# Designing a nanobody against a helix and strand of ComGG

The site on competence protein ComGG from Lactococcus posed a mixed chemical problem. A helix presented greasy side chains among charged ones, while a neighbouring strand offered backbone groups for hydrogen bonding. A binder had to cover nonpolar surface without leaving buried polar groups unpaired.

Target sequence: MFSMFLQFYLERQIDDARQLRSEKEQLTAELMVSVALKTDLKSQGQIHFDSGDLSYNLLTDSSASSKITDHSSDEKTYQFSIHLKDGANFQIKN

Starting nanobody: QVQLQESGGGLVQAGGSLRLSCAASGRISSNSIMGWFRKAPGKEREFVAAIRLSSGNTYYADSVKGRFAFSRDNAKNTVYLQMNSLKPEDTAVYYCVAIQILGVTGTTITLKDYWGQGTQVTVSS

Folding the sequences together gives this model.
């Protein structure tokens, strides 16, 4: 009969491996965004990496700017959608 | 705000070694990534190495695994890249980068990134 202790041990090993893979995937997505920001981004577009695809679109600073001030600023915030080749997906705002 | 200062670049013969340093000024949160990218003429920026500060886990590009080693001095807010067995194809401007996670809302991660001005590494044959 399968031991409860062996089952708990195997589940922990699987969870540790999933955590390490998830951390590597998130790191990859974060690094892709950092690289994209060093390029001349348009209002929207897509960039292909060896690790996957990144798409982006410019966000307006809607809540603070639309309510109080008519001054525009050079600050830009983008929404990034990352689709890694291993199947992981991330949404990143910067 | 965070400012990054690279040092340690220079000219070295193939097979030689260099140690790059990146000192951060300002507050770096524990959930940040610090890392290195490089840009060679006519090539895209290439990831080299990174560390997730919270876990201490390090990550390397395949082209540098076994030759480059990442380390840090937490007391001085400084990371290092030891580069051994250097090849002419390692010639590039090396940039230190810090990526701060500002928050997570739902499934969206909000980041702020900082880049150094770069340090030139030239490997002659």
């Amino acid at each position: 009969m399968f031991s409860m202790f062996l089952q708990f041990y195997l589940e922990r090993q699987i969870d540790d491996a999933r955590q390490l893979r998830s951390e590597k995937e998130q790191l990859t997505a974060e690094l892709m965004v950092s690289v994209a920001l060093k390029t001349d981004l348009k209002s929207q577009g897509q960039i292909h990496f060896d690790s996957g695809d990144l798409s982006y679109n410019l966000l307006t600073d809607s809540s603070a700017s639309s309510k109080i001030t008519d001054h525009s600023s050079d600050e830009k915030t983008y929404q990034f959608s990352i689709h890694l080749k291993d199947g992981a997906n991330f949404q990143i705002k910067n | 705000q965070v400012q990054l200062q690279e040092s340690g670049g220079g000219l070295v013969q193939a097979g030689g070694s260099l140690r790059l340093s990146c000192a951060a000024s300002g507050r770096i949160s524990s959930n940040s990534i610090m890392g290195w990218f490089r840009k060679a003429p006519g090539k895209e920026r290439e990831f080299v190495a990174a560390i997730r500060l919270s876990s201490g886990n390090t990550y390397y590009a395949d082209s540098v695994k076994g030759r480059f080693a990442f380390s840090r001095d937490n007391a001085k807010n400084t990371v290092y890249l030891q580069m051994n067995s250097l090849k002419p194809e390692d010639t590039a401007v090396y940039y230190c980068v810090a990526i701060q996670i500002l928050g997570v809302t739902g499934t969206t991660i909000t980041l702020k990134d900082y880049w150094g001005q770069g340090t030139q590494v030239t490997v002659s044959s």

All structures and binding effects here were computed rather than measured, and may be mistaken. Numbering runs sequentially along each chain, without an antibody scheme.

Initially, the binder's CDR1 and CDR2 loops covered the helix around target E23, L27 and E30, and its framework met target L31, V35 and K38. CDR3 reached both helix and strand. Each round made one replacement in the parent sequence, the best binder design so far.

## CDR3 along the strand and helix

Round 1 changed T to Q at position 108, where threonine lay against target Q91, I92 and K93. The variant ranked better and became the parent sequence. Glutamine kept the Q91 contact and hydrogen-bonded to target Q79, while binder I109 gained contact with target I92. Its longer reach may have helped.

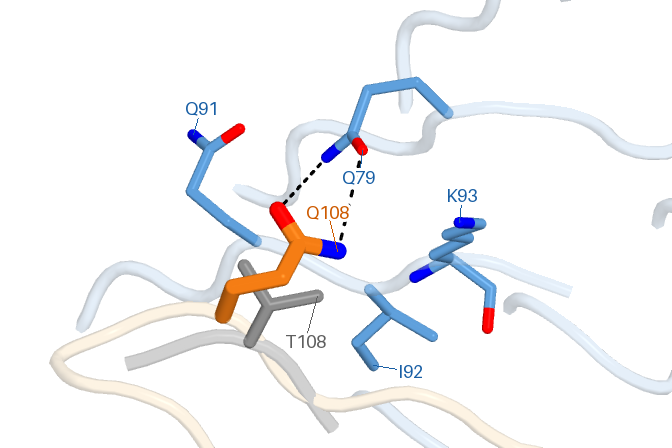
T to Q at position 108, with the old side chain gray, the new one orange, and target Q79, Q91, I92 and K93 blue. The close-ups each come from a single predicted structure, whose polar contacts are dashed; a bond that most other predictions lack is treated as absent in the text.

Round 2 tried D to L at position 113, whose aspartate hydrogen-bonded to target S34 and N94. It ranked far worse and was dropped. No reliable binding arrangement emerged, plausibly because leucine's side chain could not satisfy polar partners.

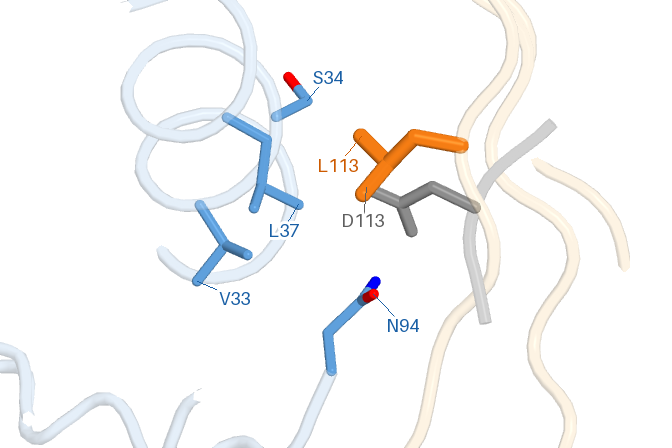
D to L at position 113, beside target V33, S34, L37 and N94.

In round 3, the replacement was T to N at position 110, which rested on target K93. The ranking barely moved, so the parent sequence stayed. Asparagine made the same contact, suggesting that either small polar residue fitted, although binder D113 lost its packing against target S34.

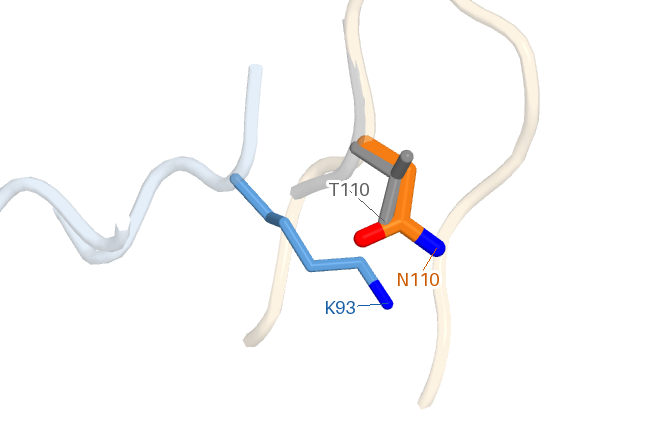
T to N at position 110, beside target K93.

## CDR2 against the helix

Round 4 changed Y to H at position 59. Tyrosine had hydrogen-bonded to target E23 and leaned on target K24 and L27. Histidine ranked worse and was not kept. The complex could not be modelled with confidence, but a smaller, more polar ring may have covered the leucine less well.

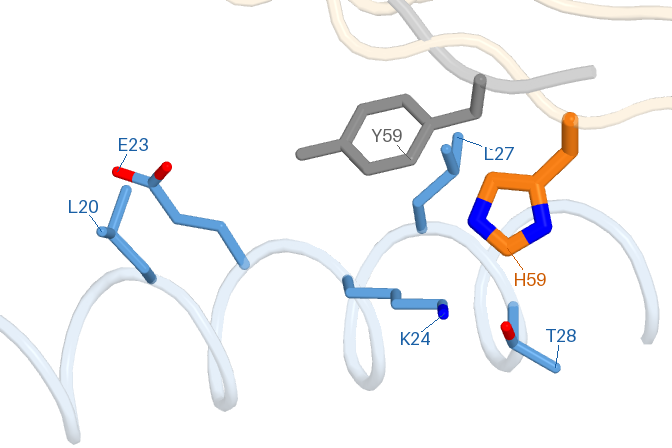
Y to H at position 59, near target E23, K24 and L27.

## CDR3 near the end of the target chain

Round 5 tested L to H at position 111. Leucine touched target E30, I92 and N94, and its backbone hydrogen-bonded to target K93. This design ranked worse and was set aside. Its placement was uncertain; perhaps the rigid ring fitted poorly between helix and strand.

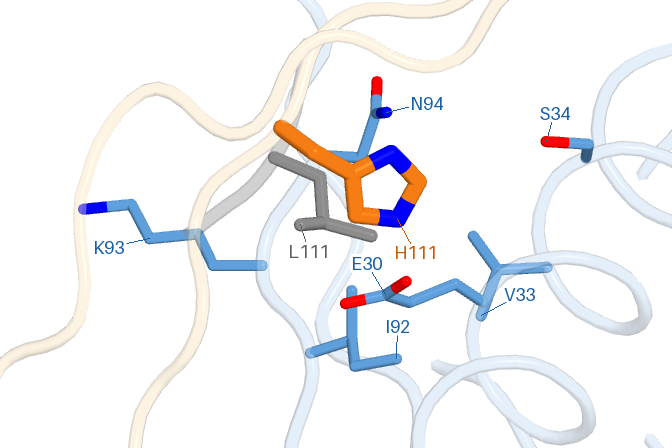
L to H at position 111, among target E30, I92, K93 and N94.

Round 6 made the replacement L to A at position 111, starting from the same leucine contacts. The design ranked far better and became the parent sequence. Alanine kept only the backbone bond to target K93, but binder T107 gained a backbone bond to target Q91. Meanwhile, binder I99 lost contact with target L31, and binder Q108 lost its bond to target Q79. Removing bulk probably let the loop pair further along the strand, outweighing those losses.

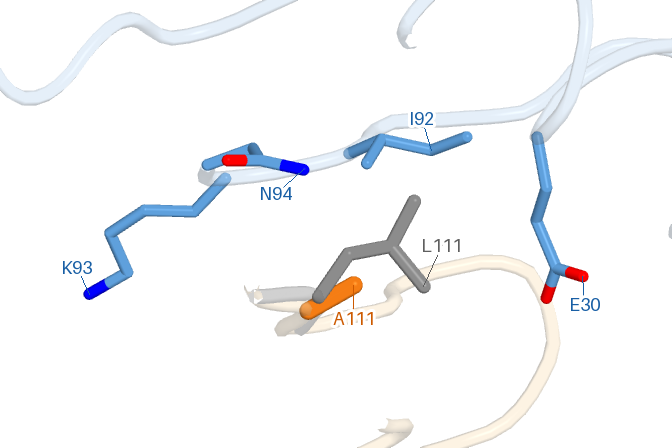
L to A at position 111, with target E30, I92, K93 and N94.

Round 7 changed D to Y at position 113, replacing the side chain bonded to target S34 and N94. The result was roughly a tie, and aspartate stayed. Tyrosine hydrogen-bonded to target E30 and lay across target V33, S34, L37 and N94, while binder A50, R52 and W115 gained helix contacts. These gains may have offset the lost bonds.

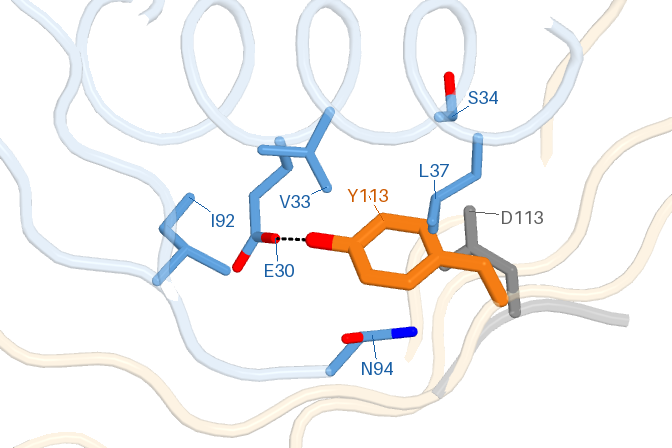
D to Y at position 113, with target E30, V33, S34, L37 and N94.

Round 8 tried A to V at position 111, where alanine made only its backbone bond to target K93. Valine ranked far worse and was discarded. It touched target I92 and N94, and the bond from binder Q108 to target Q79 returned. However, binder T107 lost its backbone bond to target Q91, and binder I109 left target I92. This partial reversal of round 6 suggested that even modest bulk disturbed strand pairing.

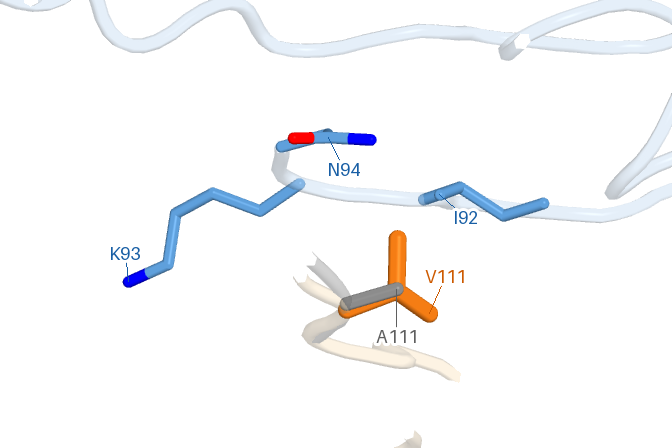
A to V at position 111, beside target I92, K93 and N94.

In round 9, the replacement was K to H at position 112, where lysine only grazed target N94. The ranking was far worse, so lysine remained. Histidine grazed the same residue, and the contacts did not explain the drop.

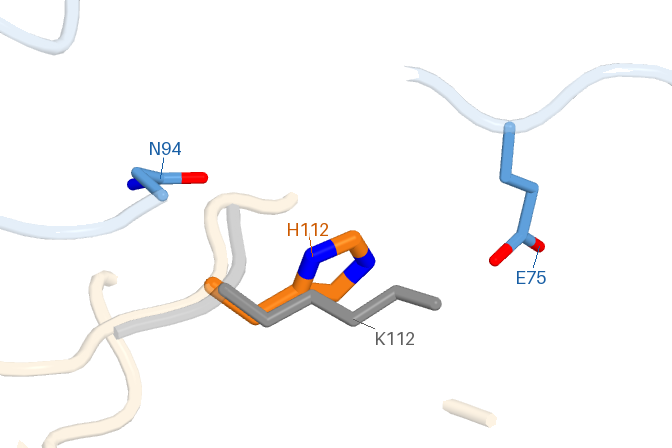
K to H at position 112, near target E75 and N94.

Round 10 tested D to A at position 113, the hydrogen-bonding partner of target S34 and N94. Alanine ranked far worse and was not carried forward. The model gave no dependable complex, possibly because a methyl group offered nothing in place of those bonds.

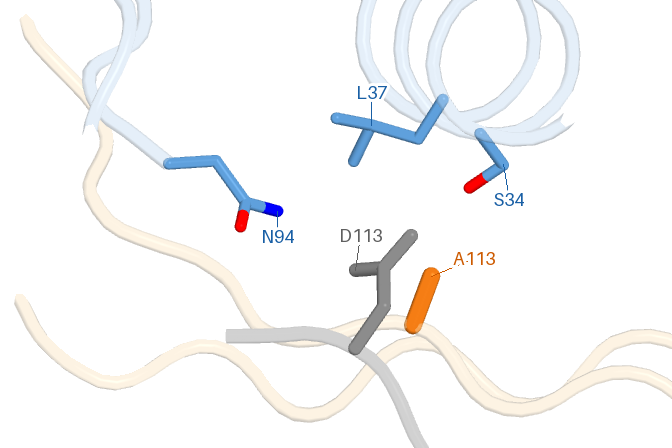
D to A at position 113, with target S34, L37 and N94.

## The paired strand and its flanks

Round 11 changed T to Q at position 110, where threonine now only brushed target K93. The two designs ranked about the same, and threonine was retained. Glutamine's contact was equally faint, suggesting that neither side chain contributed much.

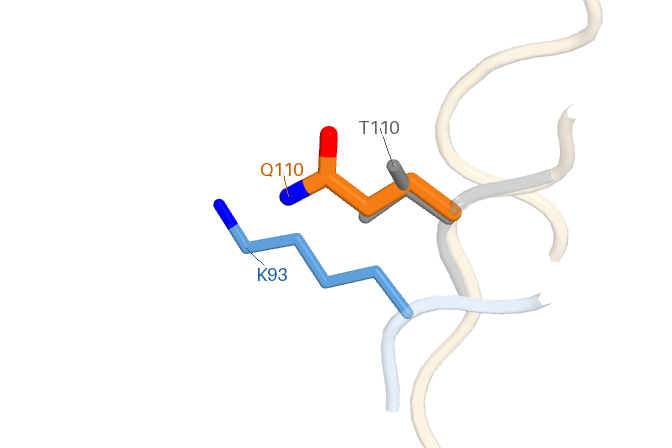
T to Q at position 110, next to target K93.

Round 12 tried Q to T at position 108, where glutamine rested on target Q91. This return to the starting residue ranked far worse, so glutamine stayed. Threonine also touched Q91, leaving the difference unexplained. Because the parent sequence had already lost the bond to target Q79, that bond could not be the whole reason for glutamine's advantage.

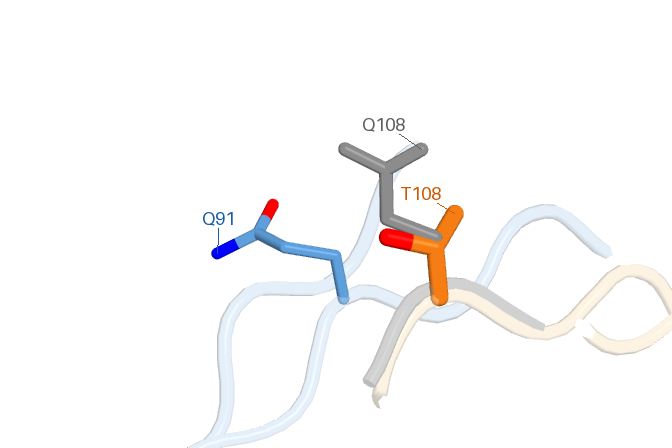
Q to T at position 108, against target Q91.

Round 13 made the replacement D to V at position 113, still bonded to target S34 and N94. It ranked far worse and was rejected. Valine pressed against target S34 and L37, and binder I99, A111 and W115 gained interactions. These apparently could not compensate for the missing side-chain hydrogen bonds.

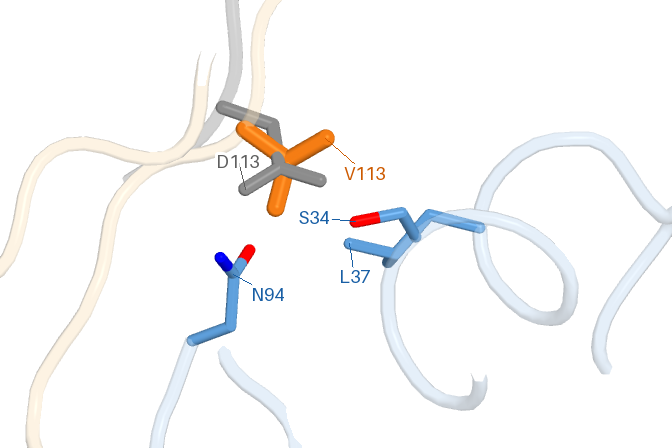
D to V at position 113, beside target S34, L37 and N94.

Round 14 changed T to N at position 107, which touched target F90 and paired with the backbone of target Q91. The ranking held about level, and the parent sequence stood. Asparagine preserved both interactions and added a hydrogen bond to the backbone of target N89. That bond may merely have replaced one to water.

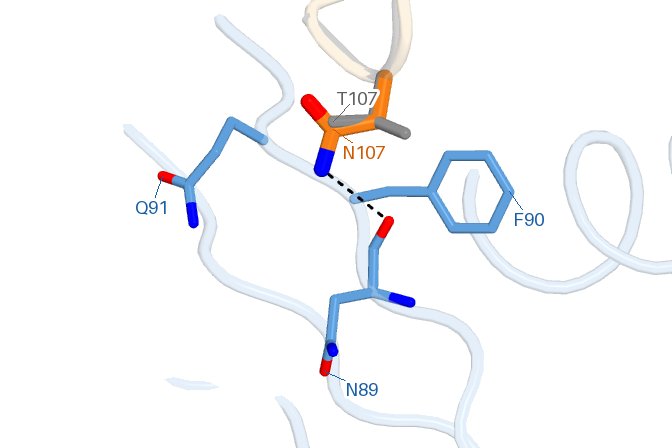
T to N at position 107, along target N89, F90 and Q91.

Round 15 tested D to E at position 113, lengthening the acid that bonded to target S34 and N94. Glutamate ranked far worse and was dropped. No trustworthy placement was found. With the charge unchanged, the likely problem was the position of the carboxylate.

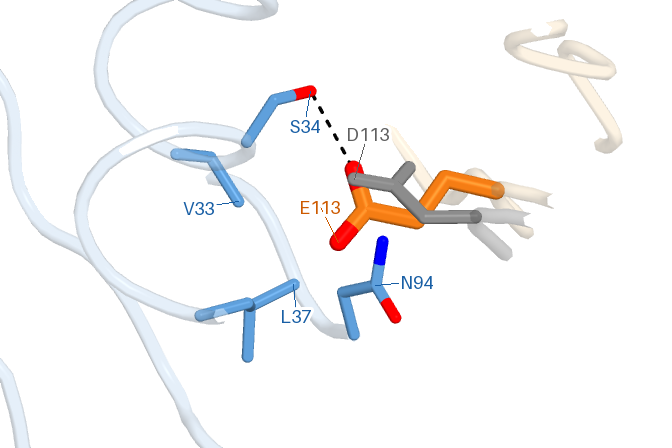
D to E at position 113, near target V33, S34, L37 and N94.

In round 16 came T to W at position 110, then in light contact with target K93. The variant ranked far worse, leaving the parent sequence intact. Its binding geometry was unresolved. Since asparagine and glutamine had been tolerated, the large indole may have crowded or reshaped the loop.

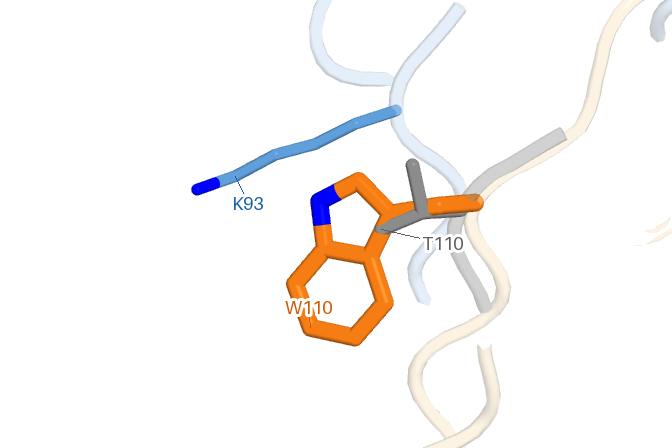
T to W at position 110, beside target K93.

Round 17 changed I to N at position 109. Isoleucine nestled among target Q26, E30, F90 and I92, with backbone bonds to target Q91 and K93. Asparagine ranked far worse and was discarded. No convincing complex resulted, probably because a polar amide could not replace the hydrophobic bridge between helix and strand.

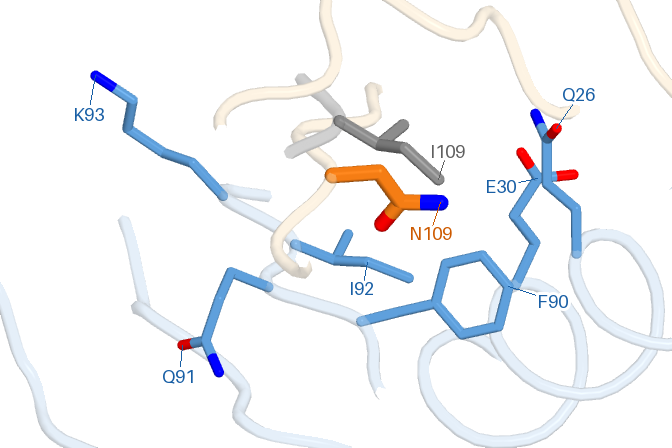
I to N at position 109, overlaid on the earlier design's pose, with target Q26, E30, F90 and I92.

## The nonpolar face of the helix

Round 18 tried Y to M at position 59, where tyrosine by now contacted only target L27. The ranking was essentially unchanged, and tyrosine was kept. Methionine covered the same leucine, while binder A50 gained contact with target L31. Together with the histidine result, this suggested that nonpolar coverage mattered more than an aromatic ring.

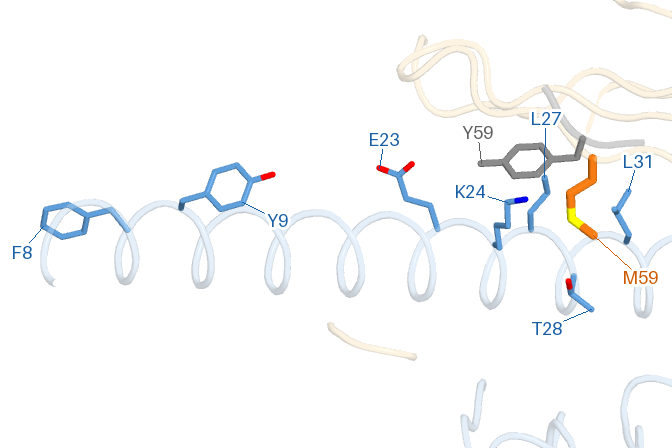
Y to M at position 59, near target E23, K24, L27 and L31.

## The whole interface

The best design carried T to Q at position 108 and L to A at position 111. It ranked far better than the start, and its interface was predicted with moderate confidence.

Final sequence: QVQLQESGGGLVQAGGSLRLSCAASGRISSNSIMGWFRKAPGKEREFVAAIRLSSGNTYYADSVKGRFAFSRDNAKNTVYLQMNSLKPEDTAVYYCVAIQILGVTGTQITAKDYWGQGTQVTVSS

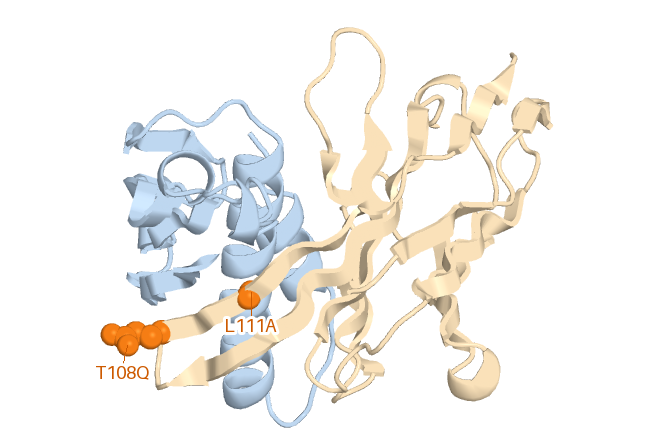
The final complex, with the target pale blue, the binder pale orange and the side chains that differ from the start as orange spheres.

The predictions favored a CDR3 whose backbone paired with target Q91 and K93 through binder positions 107, 109 and 111. They preferred hydrophobic isoleucine at 109 and tiny alanine at 111, along with glutamine at 108 and lysine at 112 for unclear reasons. Position 113 suited a well-placed hydrogen-bonding side chain, either aspartate or tyrosine. Positions 107 and 110 accepted modest polar residues, and 59 took tyrosine or methionine over target L27. Binder I33, F37, F47 and W115 also covered the helix, and binder R52 formed a salt bridge with target E30, though none was varied.

The changes to avoid, by these predictions, were bulk at binder position 111, a polar amide at 109, tryptophan at 110, threonine at 108, histidine at 59 or 112, and an aliphatic residue or longer acid at 113.